Scientist: The target is a bacterial DUF433 domain-containing protein, with this sequence: MSTVEPIEVIHPHVERRSGIQGGRPVIKGTRFPVSSIVQNHRRGLSVDEILREFPHLQPAQVYDALSYYYDHREQIDREIEKLTDLERVAQNHPPTLQPTDDTCQGLPR

The starting minibinder is: SARRILERLLDAVVRLLRRAEDYDDVYEETSIQTRMLLRGRVSRRMARVFRRRIRALVEEFKRRRRARQ

Computed backbone of the complex, before any changes:
Amino acid sequence: MSTVEPIEVIHPHVERRSGIQGGRPVIKGTRFPVSSIVQNHRRGLSVDEILREFPHLQPAQVYDALSYYYDHREQIDREIEKLTDLERVAQNHPPTLQPTDDTCQGLPR
Amino acid sequence: SARRILERLLDAVVRLLRRAEDYDDVYEETSIQTRMLLRGRVSRRMARVFRRRIRALVEEFKRRRRARQ
């Protein structure tokens, strides 16, 4: 007689909550998006480097986020594509009107 | 220069906050992005000052929203 059914243990460190990151997957108990871990890993950071940059995260959380990504690849890829990239927003601002040394670096030689 | 990069990033954060429905979400996401963007490009002290400035902006936007409600 089977007295125990398997309990599904999939992605214990990831959750979605209404009102947090628009319902996007986050590290459990935080506002830290799974997509942010994926994006940094794609940019070439190892798990160890991610843990050093975000020392409040634990190894299990980072690996679980990467595992979640491979189970939900299309969803997370869409989130990354829709992400408001801070660097892109900064680049879309007009240059400052002030003549500074930094702006002069772009002048013809 | 590091100063010009920080000024542009700060302005971008302000633009995001002006359109944000949830300021804490913007704070978390921009904190993650700026930490990676500034990695190895500014001193740790400058990075801390910048992050404090973002937090202050977020708190100001929250205060202004509460005042309008």
């Amino acid at each position: 007689m089977s007295t125990v059914e398997p309990i599904e243990v999939i992605h214990p460190h990831v959750e979605r909550r209404s009102g947090i990151q628009g319902g996007r997957p986050v590290i459990k108990g935080t506002r830290f998006p799974v997509s942010s871990i994926v994006q940094n890993h794609r940019r070439g950071l190892s798990v160890d480097e991610i843990l050093r940059e975000f020392p409040h995260l634990q190894p299990a959380q980072v690996y679980d986020a990467l595992s979640y990504y491979y189970d939900h690849r299309e969803q997370i890829d869409r989130e990354i594509e829709k992400l408001t990239d801070l660097e892109r927003v900064a680049q879309n601002h007009p240059p400052t009107l002030q003549p500074t040394d930094d702006t002069c670096q772009g002048l013809p030689r | 220069s590091a100063r010009r990069i920080l000024e542009r990033l700060l302005d971008a954060v302000v633009r995001l906050l002006r359109r944000a429905e949830d300021y804490d979400d913007v704070y978390e996401e921009t904190s993650i992005q700026t930490r990676m963007l500034l990695r190895g490009r500014v001193s740790r002290r400058m990075a801390r000052v910048f992050r404090r400035r973002i937090r202050a902006l977020v708190e100001e936007f929250k205060r202004r929203r509460r005042a309008r409600q």

Colleague: All structures here are computed, and every binding outcome is a prediction drawn from them, not a measurement.

Scientist: What does Leu9Phe do in the binder's first helix?

Colleague: Predicted affinity falls sharply. Leu9 rests against the target's Leu86, whereas phenylalanine meets Ala90 instead, and the binder's Val13 also loses Leu86. The ring probably fits poorly around that leucine. The starting design remains the reference.

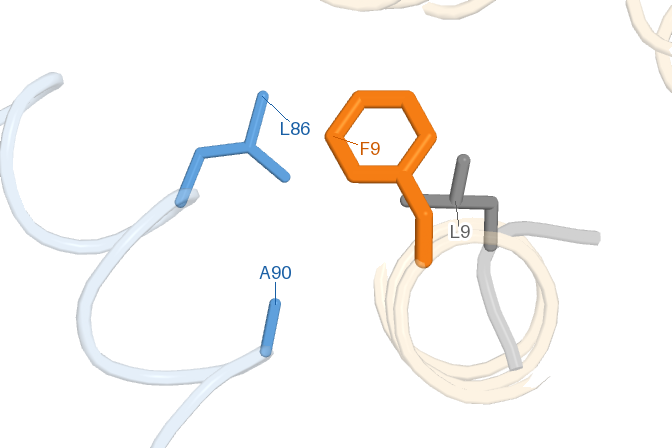
Leu9Phe near the target's Leu86 and Ala90, with the old side chain gray, the new one orange and target residues blue. The close-ups each come from a single predicted structure, whose polar contacts are dashed; the discussion ignores those that don't recur across predictions.

Scientist: How about Arg18Tyr/Glu29Asn?

Colleague: The modelled interface improves, and this becomes the reference. In the second helix, Glu29 forms a salt bridge with the target's Arg24 and touches Leu83; the shorter, neutral asparagine hydrogen-bonds to the target's Gln21 instead. Neither residue at binder position 18 makes a steady contact in this round. That hydrogen bond may help, but the swaps share the credit.

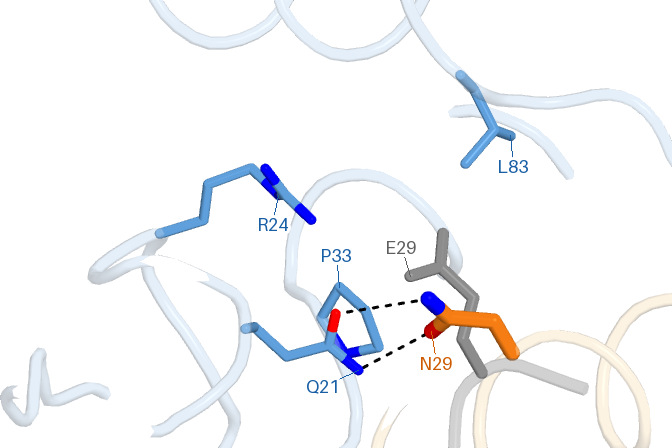
Glu29Asn with the target's Gln21, Arg24, Pro33 and Leu83.

Scientist: And Asp11Asn/Leu37Ile on top of that?

Colleague: Predicted affinity rises, so both carry forward. Asp11 only grazes the target's His93 and Pro94, while asparagine settles against Pro95. Isoleucine keeps leucine's contacts with the target's Leu86 and Glu87, and the binder's Arg41 gains a salt bridge to Glu87. Either swap could be responsible.

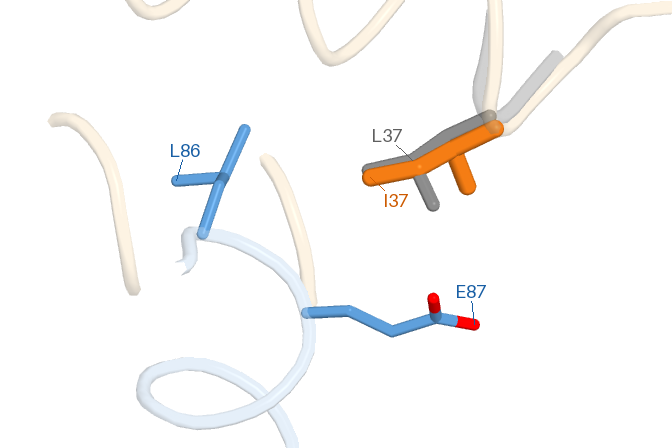
Leu37Ile beside the target's Leu86 and Glu87.

Scientist: What happens with Asn29Met/Arg53Val?

Colleague: The modelled interface deteriorates, and the reference stands. Methionine lies against the target's Gln21, Pro33 and Leu83 but gives up the hydrogen bond to Gln21. Binder position 53, in the third helix, stays clear of the target. Nonpolar packing may be a poor substitute for that bond, though valine could also affect the binder's fold.

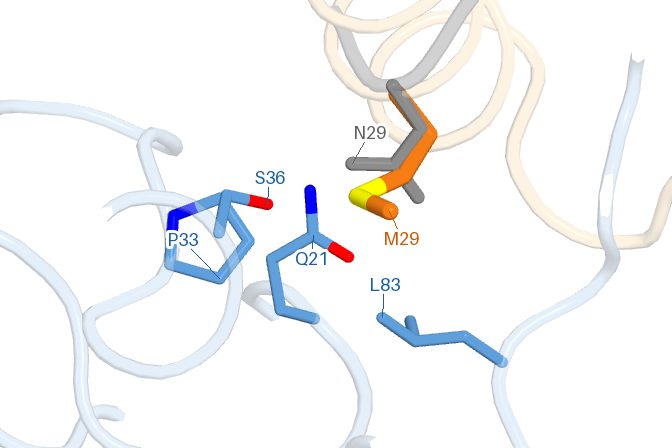
Asn29Met among the target's Gln21, Pro33, Ser36 and Leu83.

Scientist: Where does Ala12Arg/Arg64Tyr lead?

Colleague: To a large fall in predicted affinity, so neither is kept. Ala12 nestles against the target's Leu86, Val89 and Ala90. With arginine, the Ala90 contact goes, the binder shifts, and its Val13, Arg15 and Leu16 lose the target's Leu86, His93 and Thr84, respectively. Binder position 64 has no steady partner either way, so crowding at 12 seems the likelier cause.

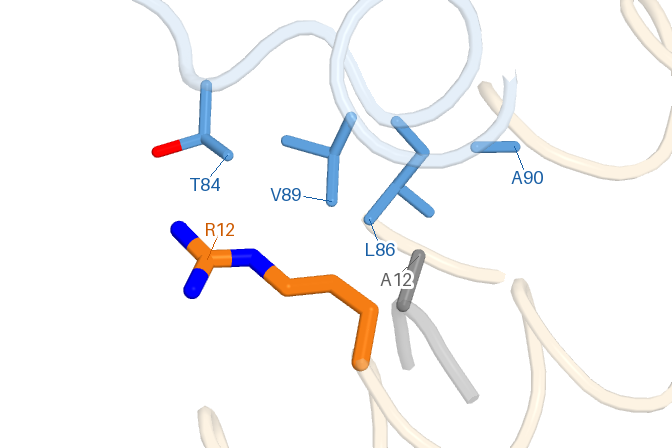
Ala12Arg facing the target's Thr84, Leu86, Val89 and Ala90.

Scientist: What about Ile32Ala/Phe61Leu?

Colleague: The modelled interface deteriorates badly, and both are dropped. The binder's Ile32 spans the target's Phe32, Ser36 and Phe54; alanine reaches only Phe54. The binder's Met36 also loses Phe54, and its Asp24 loses a salt bridge to Arg31. New contacts, including Leu61 against the target's Leu107, don't compensate. An underfilled aromatic patch is a plausible explanation.

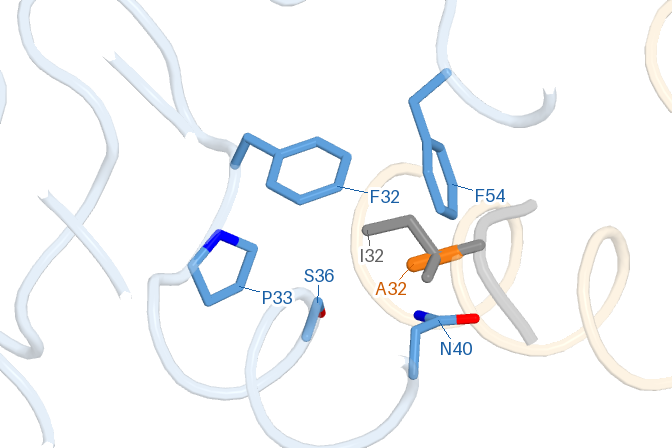
Ile32Ala with the target's Phe32, Pro33, Ser36, Asn40 and Phe54.

Scientist: How does Tyr23Trp/Asp25Gln fare?

Colleague: Predicted affinity falls steeply, leaving the reference in place. Tryptophan reaches the target's Leu107. Glutamine retains aspartate's hydrogen bond to the backbone of the target's Gln21 but, being neutral, loses the salt bridge to Arg31. The binder's Asp24 lets go of Arg31 too, while its Glu28 bridges to that arginine and leaves Phe32. Disturbing this acidic cluster may be the cost.

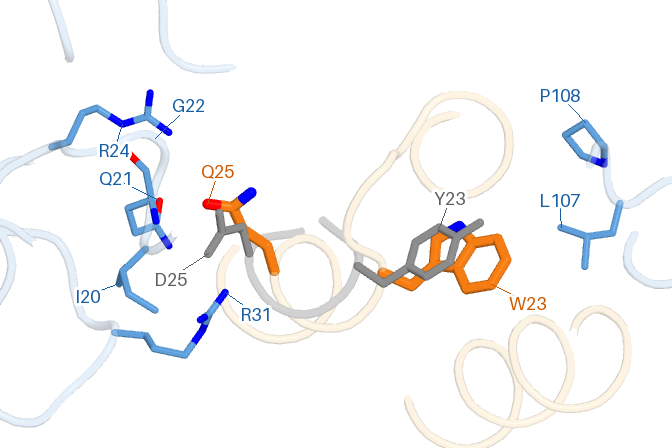
Asp25Gln and Tyr23Trp with target residues including Gln21, Arg31 and Leu107.

Scientist: And Arg15Glu/Arg64Ala?

Colleague: Predicted affinity holds about level, so the reference stays. Like Arg15, glutamate touches and hydrogen-bonds to the target's His93; histidine can donate or accept such bonds, which may explain why reversing the charge is tolerated. The binder's Asn11 gains packing on His93, its Ala12 loses Leu86, and its position 64 remains out of contact.

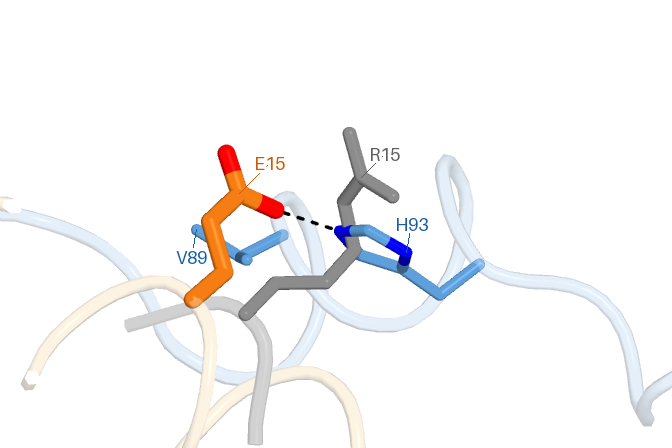
Arg15Glu near the target's Val89 and His93.

Scientist: What does Asp24Glu do by itself?

Colleague: The modelled interface improves, giving a new reference. At the start of the second helix, both acids lie against the target's Arg31, yet only aspartate forms the salt bridge, so the contacts don't explain the gain. Glutamate generally suits helices better, which might contribute.

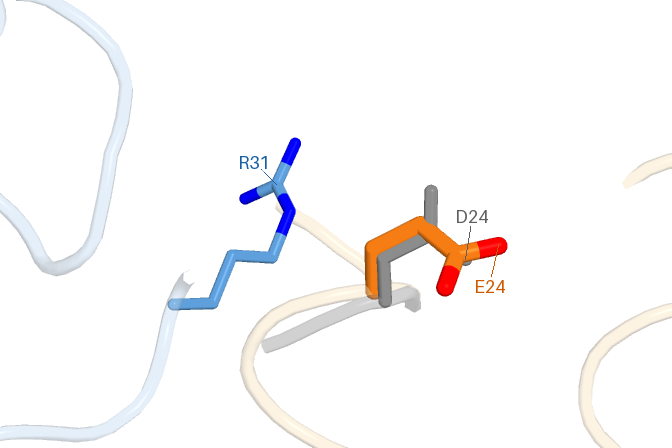
Asp24Glu beside the target's Arg31.

Scientist: How about Val13Ile?

Colleague: There is little change in predicted affinity, and valine stays. Both branched side chains touch the target's Leu86, though the binder's Ala12 loses that contact. The added carbon seems to fit without offering anything.

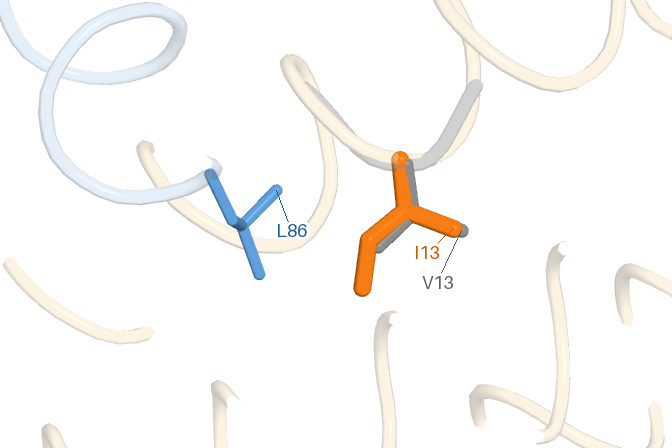
Val13Ile against the target's Leu86.

Scientist: What if it is combined, as Val13Ile/Asp22Ser?

Colleague: The modelled interface again comes out about even, and neither is adopted. Isoleucine behaves as before. In the binder's first loop, Asp22 forms a salt bridge with the target's Arg31, which serine merely brushes. That bridge appears dispensable, perhaps because other binder acids remain nearby.

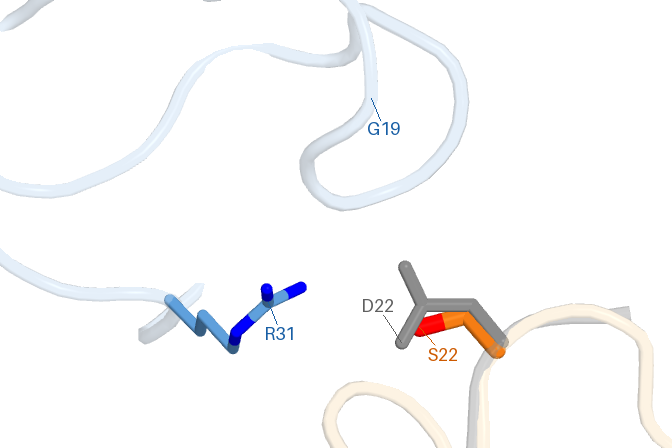
Asp22Ser near the target's Gly19 and Arg31.

Scientist: What comes of Phe61Val/Arg64Thr?

Colleague: Predicted affinity falls, so the reference is unchanged. In its model, the third helix meets the target's tail, with Phe61 on Pro108 and Arg64 on Leu107 and Pro108. The shorter replacements lose these contacts, which may account for the decline.

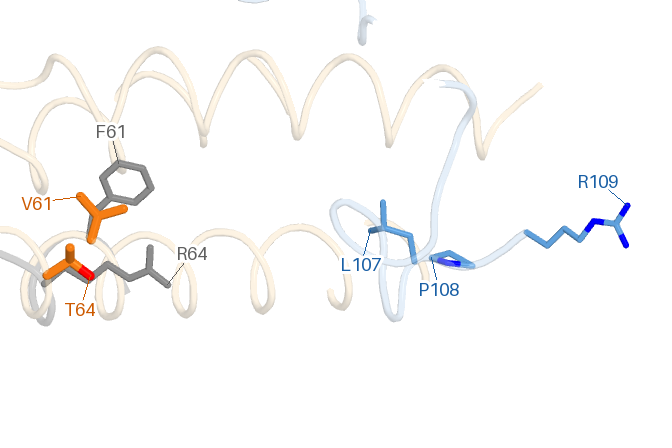
Phe61Val and Arg64Thr by the target's Leu107, Pro108 and Arg109.

Scientist: And Ala2Val?

Colleague: Predicted affinity scarcely moves, and the swap is left out. Neither side chain at this end of the binder engages the target. Far away, the binder's Arg39 picks up the target's Leu45, with no evident benefit.

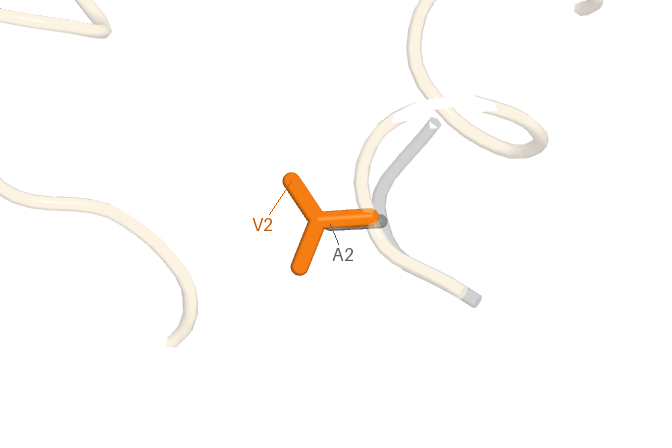
Ala2Val, with no target residue close enough to be drawn.

Scientist: What does Glu28Asn do?

Colleague: The modelled interface deteriorates sharply, so glutamate stays. In the second helix, Glu28 lies along the target's Arg31 and Phe32. Asparagine still touches Arg31 and even hydrogen-bonds to its backbone, but loses Phe32. Glutamate's reach, its negative charge near the arginine, or both probably matter.

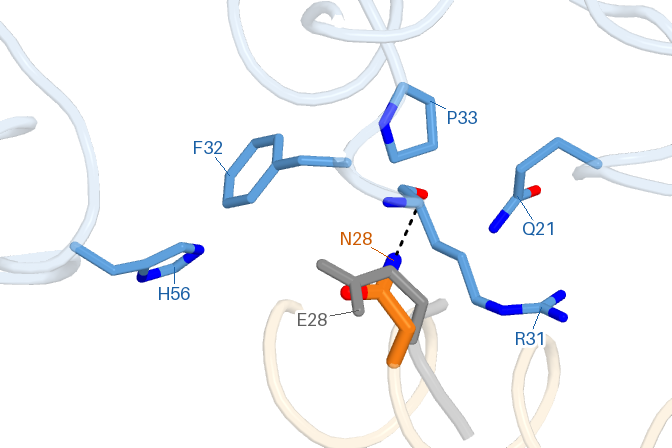
Glu28Asn with the target's Gln21, Arg31, Phe32, Pro33 and His56.

Scientist: How does Arg64Ala/Arg68Ala compare?

Colleague: It leaves predicted affinity much the same, and the reference holds. The alanines give up Arg64's packing on the target's Leu107 and Pro108, and Arg68's faint touch on Pro108. These contacts seem expendable, hinting that losing the binder's Phe61 mattered more in the Phe61Val/Arg64Thr round, although threonine could have had its own cost.

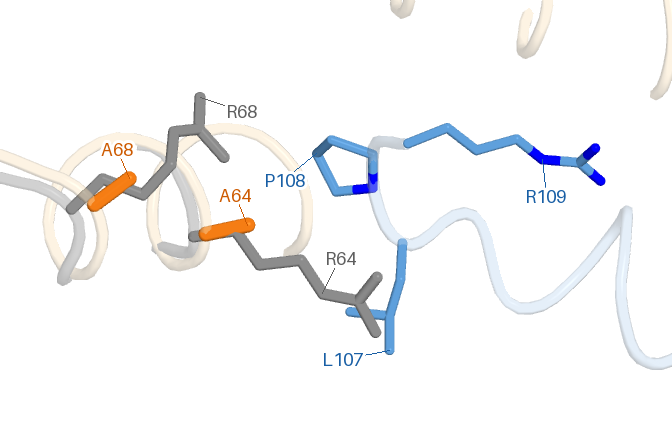
Arg64Ala and Arg68Ala near the target's Leu107, Pro108 and Arg109.

Scientist: What about Asp25Tyr/Arg44Leu?

Colleague: Predicted affinity falls a long way, and both are discarded. The binder adopts a different pose. Tyrosine touches the target's Gln21, Arg24, Pro33, Glu79 and Leu83 and hydrogen-bonds to Ser35, while leucine finds Thr100 and Asp102. However, Asp25's bond to the Gln21 backbone and bridge to Arg31 are gone. Both replacements for Asp25 lose that bridge, suggesting it matters, though each comes with another swap.

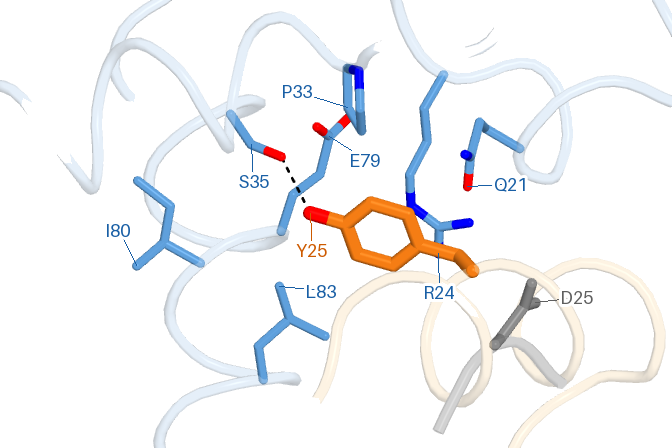
Asp25Tyr among target residues including Gln21, Arg24, Pro33, Ser35, Glu79 and Leu83.

Scientist: And Arg35Ser?

Colleague: The modelled interface is about as good, so the reference stays. Arg35, late in the second helix, hydrogen-bonds to the backbone of the target's Glu53 and leans on Glu53 and Phe54. Serine keeps only Phe54, and the binder's Met36 also loses Glu53. Those Glu53 contacts apparently add little.

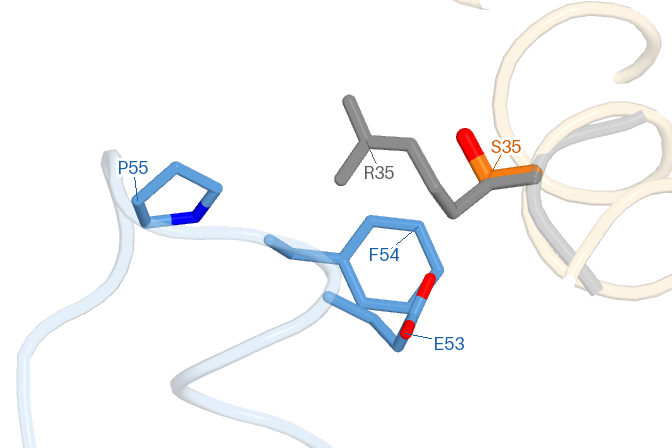
Arg35Ser beside the target's Glu53, Phe54 and Pro55.

Scientist: What happens with Ala12Tyr?

Colleague: Predicted affinity falls, and alanine is retained. Tyrosine gains a hydrogen bond to the target's Thr84 but loses Ala90, and the pose shifts. The binder's Arg8, Asn11 and Val13 lose their contacts with the target's Pro95, His93 and Leu86, respectively. As with arginine here, bulk seems to push the first helix out of place.

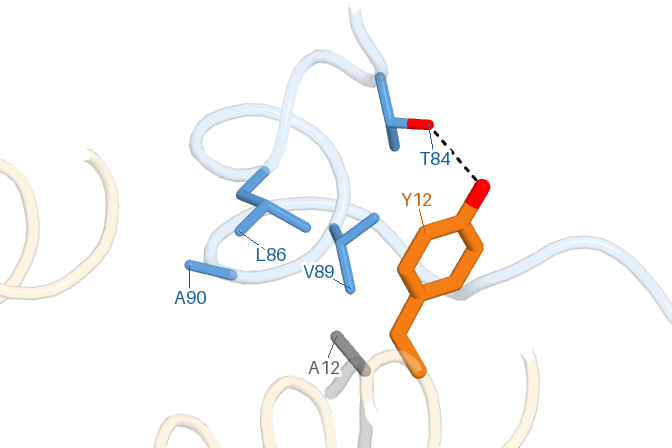
Ala12Tyr facing the target's Thr84, Leu86, Val89 and Ala90.

Scientist: How does Ile32Glu/Arg64Trp fare?

Colleague: The modelled interface deteriorates severely, and neither is kept. No reliable binding arrangement emerges, so the new contacts are unknown. Putting a charge where isoleucine covered the target's Phe32 and Phe54 is a likely cause, but tryptophan, replacing the arginine beside the target's tail, may contribute.

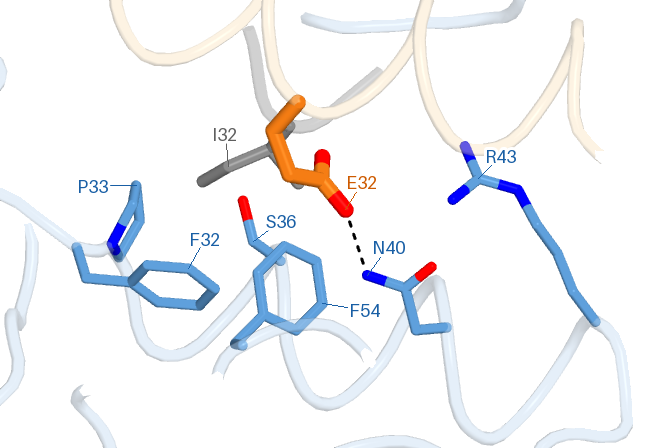
Ile32Glu with the target's Phe32, Pro33, Ser36, Asn40, Arg43 and Phe54.

Scientist: Which design is best overall?

Colleague: The one carrying Asp11Asn/Arg18Tyr/Asp24Glu/Glu29Asn/Leu37Ile. Its predicted affinity is far above the start's, and its interface is confidently modelled, with Tyr18 now resting on the target's Leu107 and Pro108. Its sequence is: SARRILERLLNAVVRLLYRAEDYEDVYENTSIQTRMILRGRVSRRMARVFRRRIRALVEEFKRRRRARQ

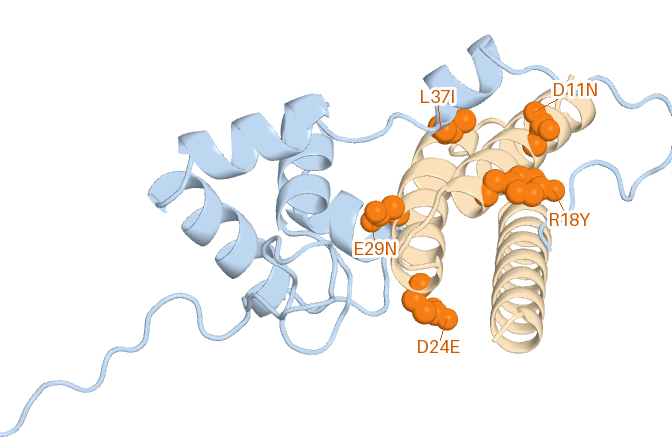
The final complex, with the target pale blue, the binder pale orange and side chains that differ from the start as orange spheres.

Scientist: So what does this target want from a binder?

Colleague: Around the target's Leu86, the predictions favor close nonpolar packing: leucine at binder position 9, a small alanine at 12, and valine or isoleucine at 13. Against the target's Phe32 and Phe54, they favor a substantial hydrophobic side chain, as in the binder's Ile32, with Met36 alongside. Near the target's Arg31 and Gln21, they favor glutamate at binder positions 24 and 28, aspartate at 25 and asparagine at 29. Support for 25, 29 and 32 comes only from paired swaps, as does that for the binder's Asn11, Tyr18, Ile37 and Phe61.

Binder positions 2, 15, 22, 35, 64 and 68 look more forgiving. The predictions argue against bulk at 9 or 12, shrinking or charging 32, and replacing the acids at 25 or 28, even when the substitute makes new contacts.